User: How can a small helical binder grip a patch that mixes exposed nonpolar side chains, charges and backbone groups available for hydrogen bonding? The target is ribosomal RNA small subunit methyltransferase G from Oxalobacter.

Target sequence: MSRKNIITVERAEVEFRLKSGIKELGILLDDIQLGKLVDFLFLLGKWNSTYNLTAIRDIYSMLTYHLLDSLSVAACLSTCENILDVGSGAGLPGLVLATVYPDKRVSMIDVVQKKTAFINQVRIELGLDNVTVYSGRVEKLSVEDKFDAIISRAFSSLSDFVGLACHLLKENGKFYAMKGLIPFDEIGNLDSGWKVSRIQPLKVPQLDAQRHLIIIESAGTTVD

Starting minibinder: MRRKLSPEEKRERAFERLMEAIKRGEVDPSKLDASNIKEFMELLPQEKREQLKRALRAQGFDV

The two are predicted to dock like this:
């Protein structure tokens, strides 16, 4: 067997596992999109060694807990056109969604400068022309075009998520909250102006853990 | 409301929201054993637990 450097073998294994996970999820990607997702993961590993962007250090754990986890929600956003990822951190799920859906607009916001700097670097290196990056607090953000989907992995509370970002939500838009277990206490704590429109279980390939997407919309006024 | 809700108030509101989602078919039944819905049912009063079971059965679940 030819001996190659550890990085070459590691990259091939990541690509193999990613292809397997994408097949399980039923996501159709071309070789360019696949290459961009692999490149993203290795860029995350490289920058993380210096800037502590994520607590996860192992590249295969980043594949499952970050990349495949983010891919698992992609189908739920297939009909959305203008997506905001709040508290995007290292660009998760935002950069993944932007790569999967090059024809959708994907905006990401985070308060931490080194995280938004990383997102910008990835956007440039991968040629993601559909990405906009905001540095700052989401409650202070103002945009011309509101979002039909606002997604987050970052909030500990559904009430905080909707309360801080609702001014950015387009009429008939929805919030998408990525959770492990169904957060019944948080659901009960939502203001009466909001309703849970769907509780979507997610299967994250190669990860034996419970995951749910909680989809929230305005309760509106119903006439009897 | 900005006031802190009691655990019982939160459970009541969560129950109502879950029941509404089930009635609309917006909870995926195929993953029921993999979710914490059964654990949540154990925290409910008997009458609400029976209401939730009936709603799940009406959607075709064996509960």
């Amino acid at each position: 067997m030819s001996r190659k450097n550890i990085i070459t073998v590691e990259r091939a294994e990541v690509e193999f596992r990613l292809k397997s996970g994408i097949k399980e999820l039923g996501i159709l990607l071309d070789d360019i999109q696949l290459g961009k997702l692999v490149d993203f993961l290795f860029l995350l590993g490289k920058w993380n060694s210096t800037y502590n962007l994520t607590a996860i250090r192992d590249i295969y754990s980043m594949l499952t807990y970050h990349l495949l986890d983010s891919l698992s929600v992609a189908a739920c956003l297939s009909t959305c056109e203008n997506i905001l990822d709040v508290g995007s951190g290292a660009g998760l799920p935002g950069l993944v969604l932007a790569t999967v859906y090059p024809d959708k607009r994907v905006s990401m916001i985070d308060v931490v400068q080194k995280k938004t700097a990383f997102i910008n670097q990835v956007r440039i290196e991968l040629g993601l022309d559909n990405v906009t990056v905001y540095s700052g607090r989401v409650e202070k953000l103002s945009v011309e075009d509101k979002f039909d989907a606002i997604i987050s992995r970052a909030f500990s509370s559904l009430s905080d998520f909707v309360g801080l970002a609702c001014h950015l939500l387009k009429e008939n838009g929805k919030f998408y909250a990525m959770k492990g277990l169904i957060p019944f206490d948080e659901i009960g704590n939502l203001d009466s102006g909001w309703k849970v429109s769907r509780i979507q279980p997610l299967k994250v390939p190669q990860l034996d853990a419970q995951r749910h997407l909680i989809i929230i919309e305005s309760a509106g006024t119903t006439v009897d | 409301m900005r006031r802190k809700l009691s655990p019982e108030e939160k459970r009541e509101r969560a129950f109502e929201r879950l029941m509404e989602a089930i009635k609309r078919g917006e909870v995926d039944p195929s993953k029921l054993d993999a979710s914490n819905i059964k654990e949540f049912m154990e925290l409910l009063p008997q009458e609400k637990r029976e209401q939730l079971k009936r709603a799940l059965r009406a959607q075709g679940f064996d509960v």

Expert: It has to cover the nonpolar surface while giving partners to the polar groups it takes out of water. All structures here, and all verdicts on binding, are computed rather than measured. Binder positions run from 1 to 63, and higher numbers belong to the target. Each trial is compared with the parent, the best design so far.

User: Does D28P improve complementarity with the target?

Expert: Yes, predicted binding improves greatly. In the loop between the binder's helices, aspartate touches target P201, whereas proline rests against both R198 and P201. Binder S30 also replaces K31 against P201. Proline probably stiffens the loop while supplying a nonpolar surface. This becomes the parent.

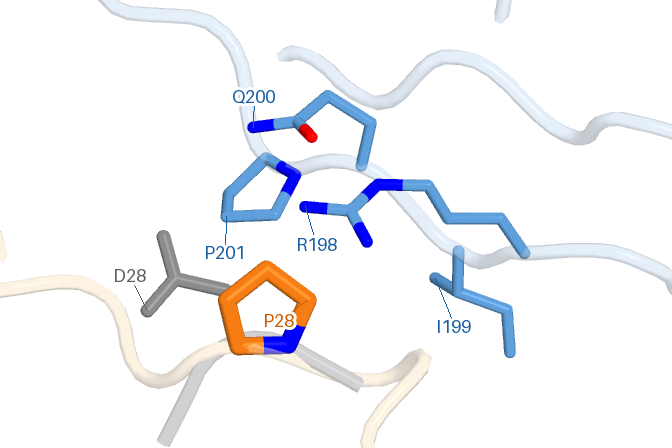
D28P beside target R198 and P201, with the old side chain gray, the new one orange and target residues blue. Dashes in these pictures mark polar contacts in a single prediction; some don't hold up in repeat predictions, and the text doesn't count them.

User: Rate A21L with D33T: helps, hurts, or neutral?

Expert: Helps, by prediction. In the first helix, alanine hardly reaches target V196, while leucine lies across V196, S197 and I199. In the second, D33 only grazes Q210, while threonine hydrogen-bonds to H212. Binder R17 and R24 lose some contacts. Either edit could account for the gain, and both carry forward.

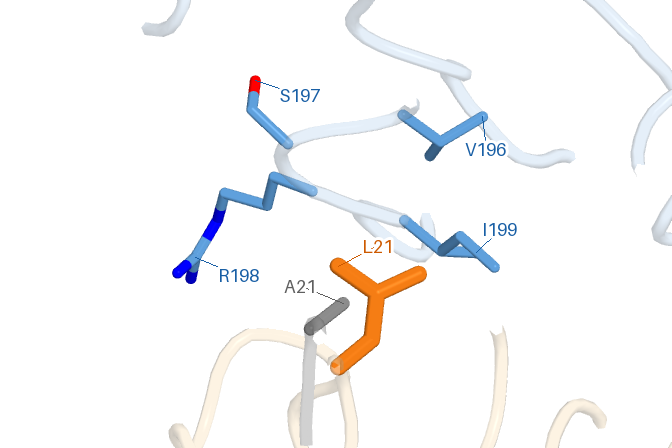
A21L beside target V196, S197 and I199.

User: What do V27N and F40R do to binding?

Expert: Decline, and the predicted drop is large. The parent's V27 covers target I199 and its F40 meets F184, but the variant cannot be placed reliably. Polar replacements plausibly suit these nonpolar partners poorly, though their effects are inseparable. The parent stays.

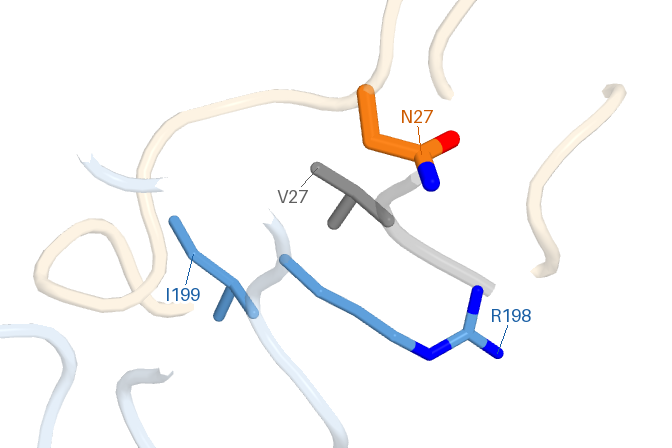
V27N near target R198 and I199, with the variant laid onto the parent's pose.

User: True or false: V27L with T33S makes a weaker binder.

Expert: False; predicted binding barely shifts. Leucine keeps valine's contact with target I199, and serine keeps threonine's hydrogen bond to H212 while also nestling against it. Both edits conserve the side chain's chemistry, which may explain the tolerance. Neither is kept.

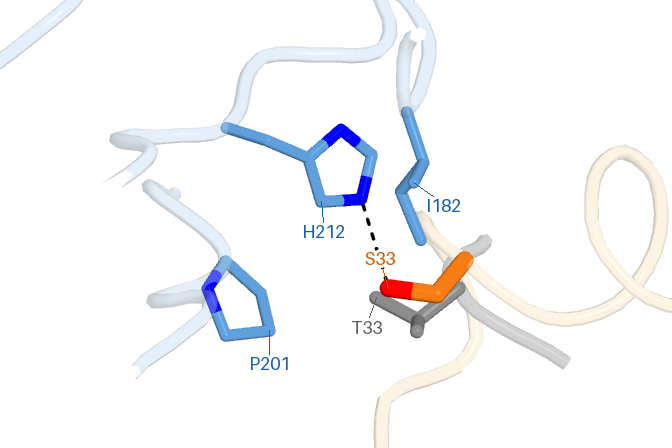
T33S near target I182, P201 and H212.

User: N36V with F40Y would impair recognition of the target. True?

Expert: True, modelled recognition suffers. Binder N36 touches L181 and I182 and hydrogen-bonds to the I182 backbone. Valine touches I182 and F184, but its side chain cannot make that bond. Tyrosine still meets F184. The lost bond is a plausible cause, though the added hydroxyl could also matter. The parent stands.

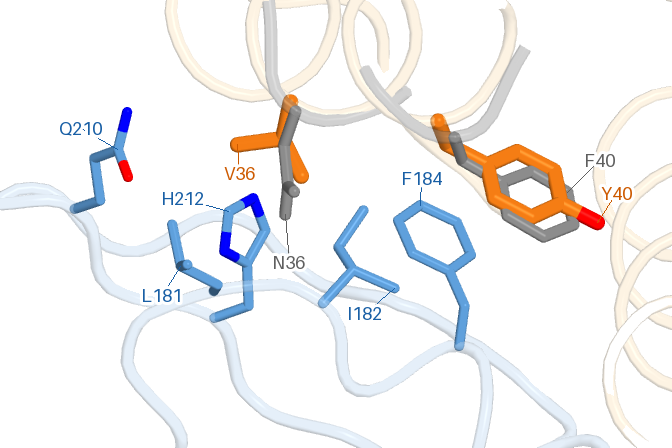
N36V and F40Y near target L181, I182 and F184.

User: Do R17H and F40W improve the fit?

Expert: No, computed binding is about the same. Binder R17 hydrogen-bonds to the backbone of I187, G188 and L190; histidine gives up those bonds, stays against I187 and reaches K195. Tryptophan preserves the aromatic contact with F184. Both edits may be harmless, or one may offset the other. Neither carries forward.

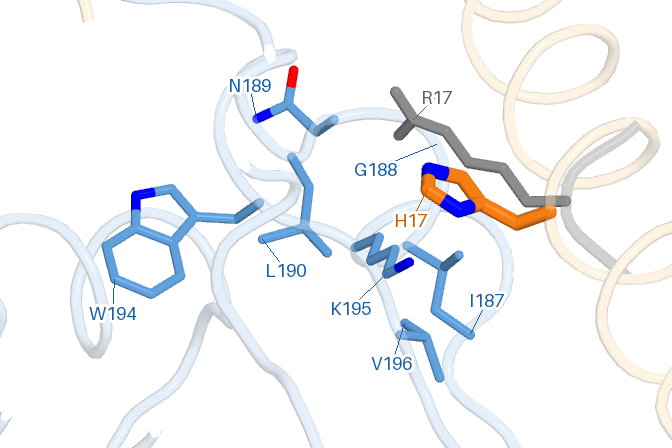
R17H near target I187, G188, L190 and K195.

User: How does K10L rate?

Expert: Neutral, in the predictions. Lysine and leucine both lean on target N189 from the first helix, suggesting that this contact does not need the charge. The parent keeps K10.

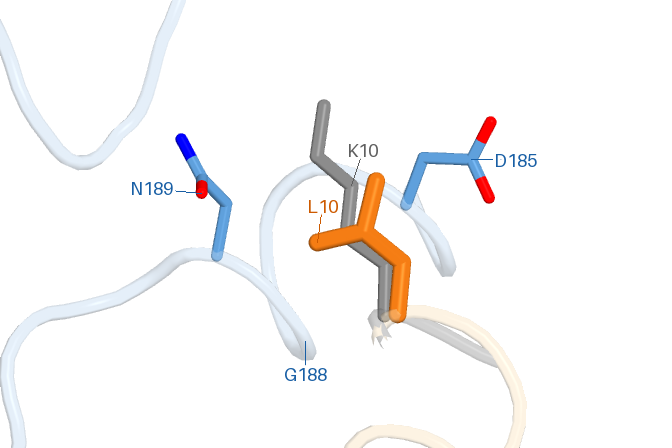
K10L near target D185, G188 and N189.

User: Describe the consequence of G25Q with I37K.

Expert: Decline, a steep one in predicted binding. Loop residue G25 only brushes target R198, and I37 in the second helix touches F184; the variant has no dependable bound arrangement. Losing glycine may strain the loop, or lysine may put charge against a nonpolar surface. Both edits are dropped.

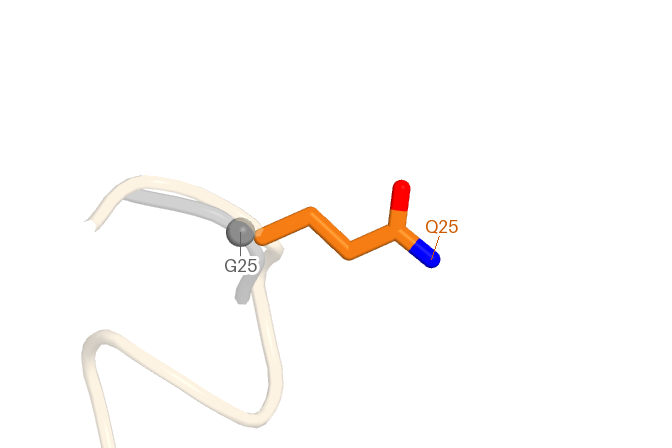
G25Q with the variant laid onto the parent's pose, with no target residue close enough to draw.

User: True or false: F40P weakens binding.

Expert: True, binding is expected to be far weaker. Proline still touches target F184, so the contacts alone do not explain it. It is smaller than phenylalanine and lacks the backbone NH that a helix uses, so it probably covers less and distorts the second helix. F40 stays.

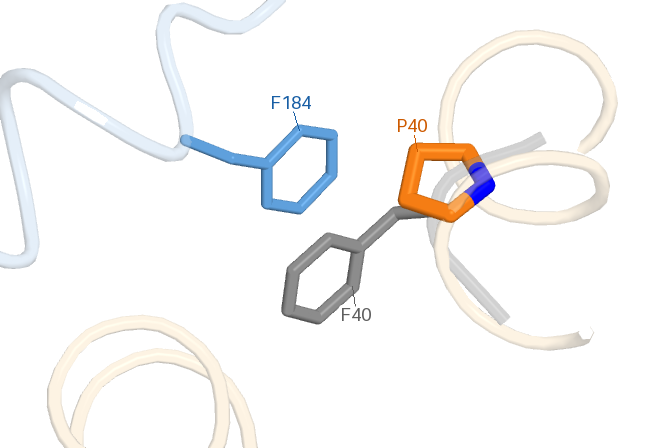
F40P beside target F184.

User: E26W with P28E would impair recognition. True?

Expert: True, and severely, by prediction. Binder E26 makes a salt bridge with R198 and a backbone-to-backbone hydrogen bond with I199; tryptophan instead rests on S197. The new E28 takes over the salt bridge and bonds to Q200, but proline's packing is gone, and binder V27 leaves I199. New polar contacts apparently cannot make up for an unseated loop. The parent stands.

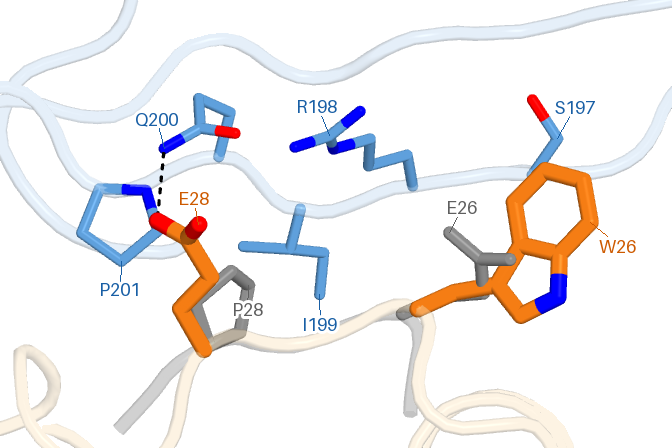
E26W and P28E along target S197 through P201.

User: Does R17F improve complementarity?

Expert: No, predicted binding worsens sharply. Phenylalanine loses arginine's bonds to the target backbone and touches I187 and K195. Histidine does the same without a net penalty, so the lost bonds are not a complete explanation. The larger, nonpolar ring may suit this polar spot less well, or F40W may mask a cost of histidine. R17 stays.

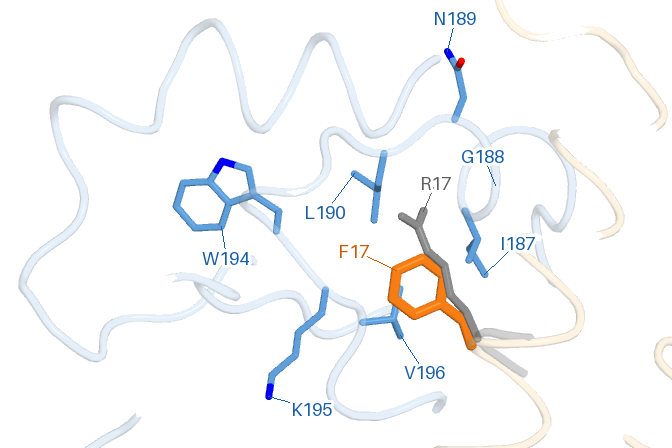
R17F near target I187, G188, L190 and K195.

User: Rate L32S: helps, hurts, or neutral?

Expert: Helps, according to the predictions. Both side chains touch target Q210 from the second helix, but serine also hydrogen-bonds to H212, in place of binder T33. Binder N36 gains a bond to Q210. A small hydroxyl seems to suit these polar neighbours better than leucine does. This becomes the parent.

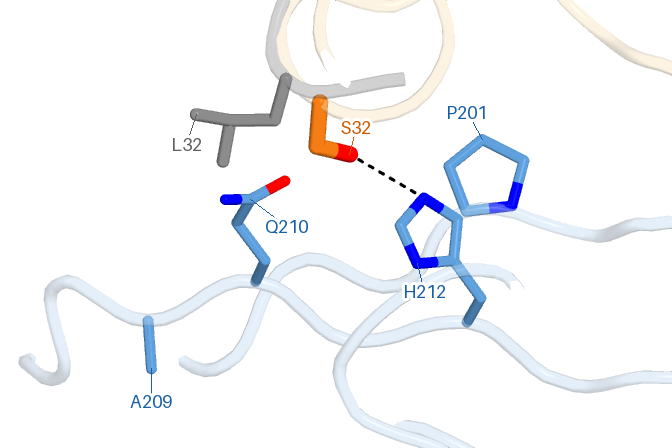
L32S near target Q210 and H212.

User: A verdict on K10Y with R13T?

Expert: Decline, in computed binding. Tyrosine keeps the contact with target N189 and adds a hydrogen bond. Threonine still touches G188 but loses arginine's bonds to the G188 and L190 backbone. Its shorter reach may be responsible, although neither edit is tested alone. Neither is kept.

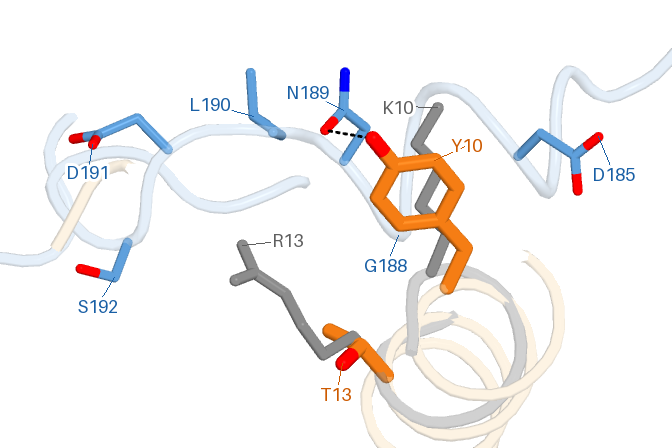
R13T and K10Y near target G188, N189 and L190.

User: True or false: L21F makes a weaker binder.

Expert: True, much weaker in the prediction. Leucine fits against target V196, S197 and I199, whereas the variant finds no convincing placement. The rigid ring is probably too bulky for the space between helix and strand. L21 stays.

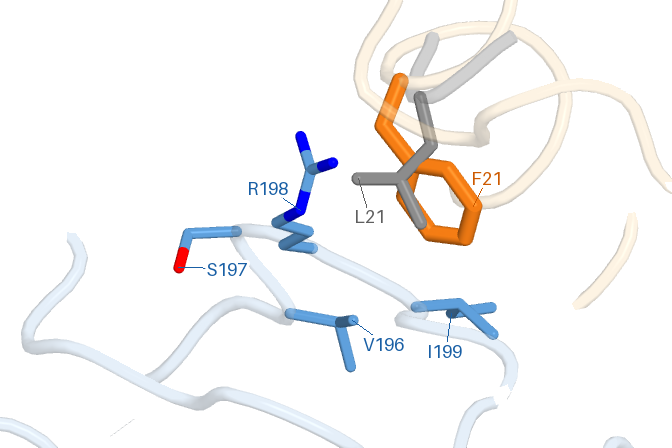
L21F beside target V196, S197 and I199.

User: R2N would impair recognition. True?

Expert: Not true; modelled recognition stays steady. Arginine forms a salt bridge with target D191, while asparagine makes no lasting contact. An ion pair so near the binder's end may be too mobile and hydrated to contribute much. The parent is unchanged.

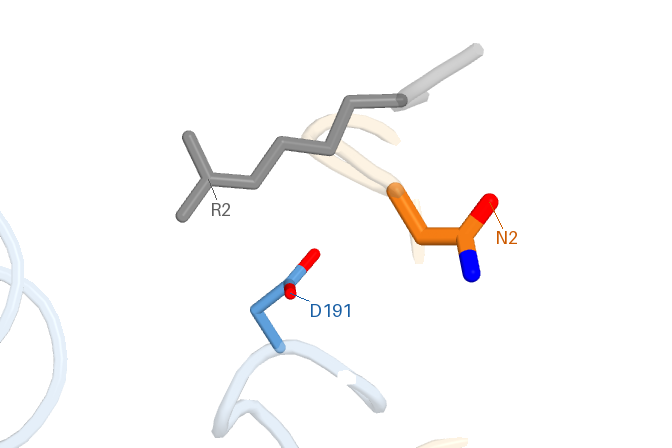
R2N near target D191.

User: Do N36D and F40P improve the fit?

Expert: No, predicted binding is far worse. Aspartate keeps the bond to the I182 backbone and touches H212, but loses the Q210 bond, and binder S32 lets go of Q210 and H212. Proline remains against F184. Since F40P alone is very damaging, this says little about aspartate. Both are dropped.

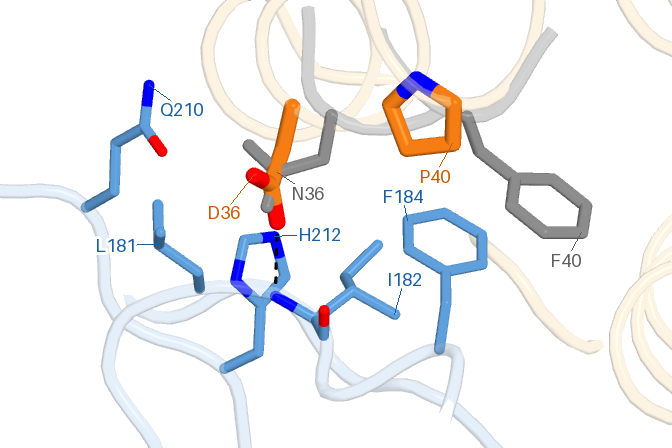
N36D and F40P near target I182, F184, Q210 and H212.

User: Does N36S help, hurt, or do neither?

Expert: Neither, by prediction. Serine retains the bond to the I182 backbone while giving up L181 and Q210, and the H212 bond passes from binder S32 back to T33. This polar network appears to have workable alternatives, so the particular bonds gained with L32S may not fully explain that edit's benefit. N36 stays.

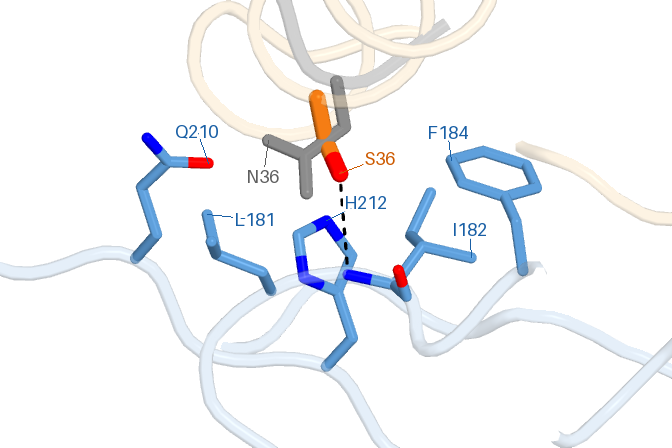
N36S near target L181, I182, Q210 and H212.

User: Which design is best overall?

Expert: The one carrying A21L, P28 from D28P, L32S and D33T. Its predicted binding is far better than the start's, and its interface is modelled with confidence.

Final sequence: MRRKLSPEEKRERAFERLMELIKRGEVPPSKSTASNIKEFMELLPQEKREQLKRALRAQGFDV

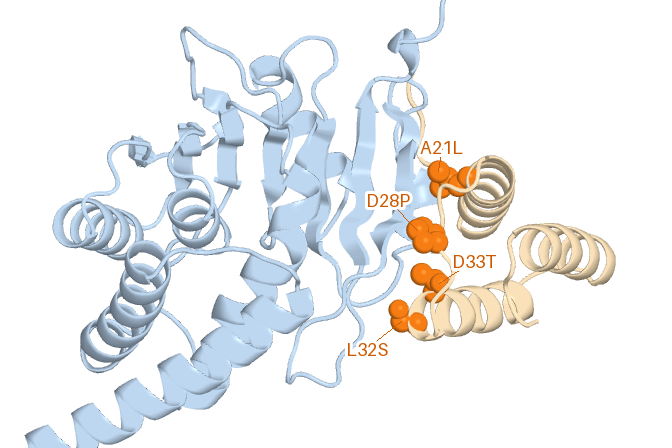
The final complex, with the target pale blue, the binder pale orange and side chains that differ from the start as orange spheres.

User: What does this target want from a binder?

Expert: The predictions favor nonpolar cover in two places. Target F184 is met by binder A14, L18 and an aromatic residue at 40. The stretch from V196 to P201 is met by medium aliphatic side chains at 21 and 27 and by proline at 28, the clearest single gain, while E26 pairs with R198 and the I199 backbone.

Around these, the favored design uses polar groups: arginines at 13 and 17 reaching the target backbone, small hydroxyls at 32 and 33 near H212, and asparagine at 36 bonding to the I182 backbone, where serine also serves. Positions 2 and 10 appear more forgiving.

The predictions argue against phenylalanine at 17 or 21 and proline at 40. With less certainty, because the edits come in pairs, they also disfavor charges beside F184, a polar residue at 27, a short side chain at 13, valine at 36, and replacing the loop's G25, E26 or P28.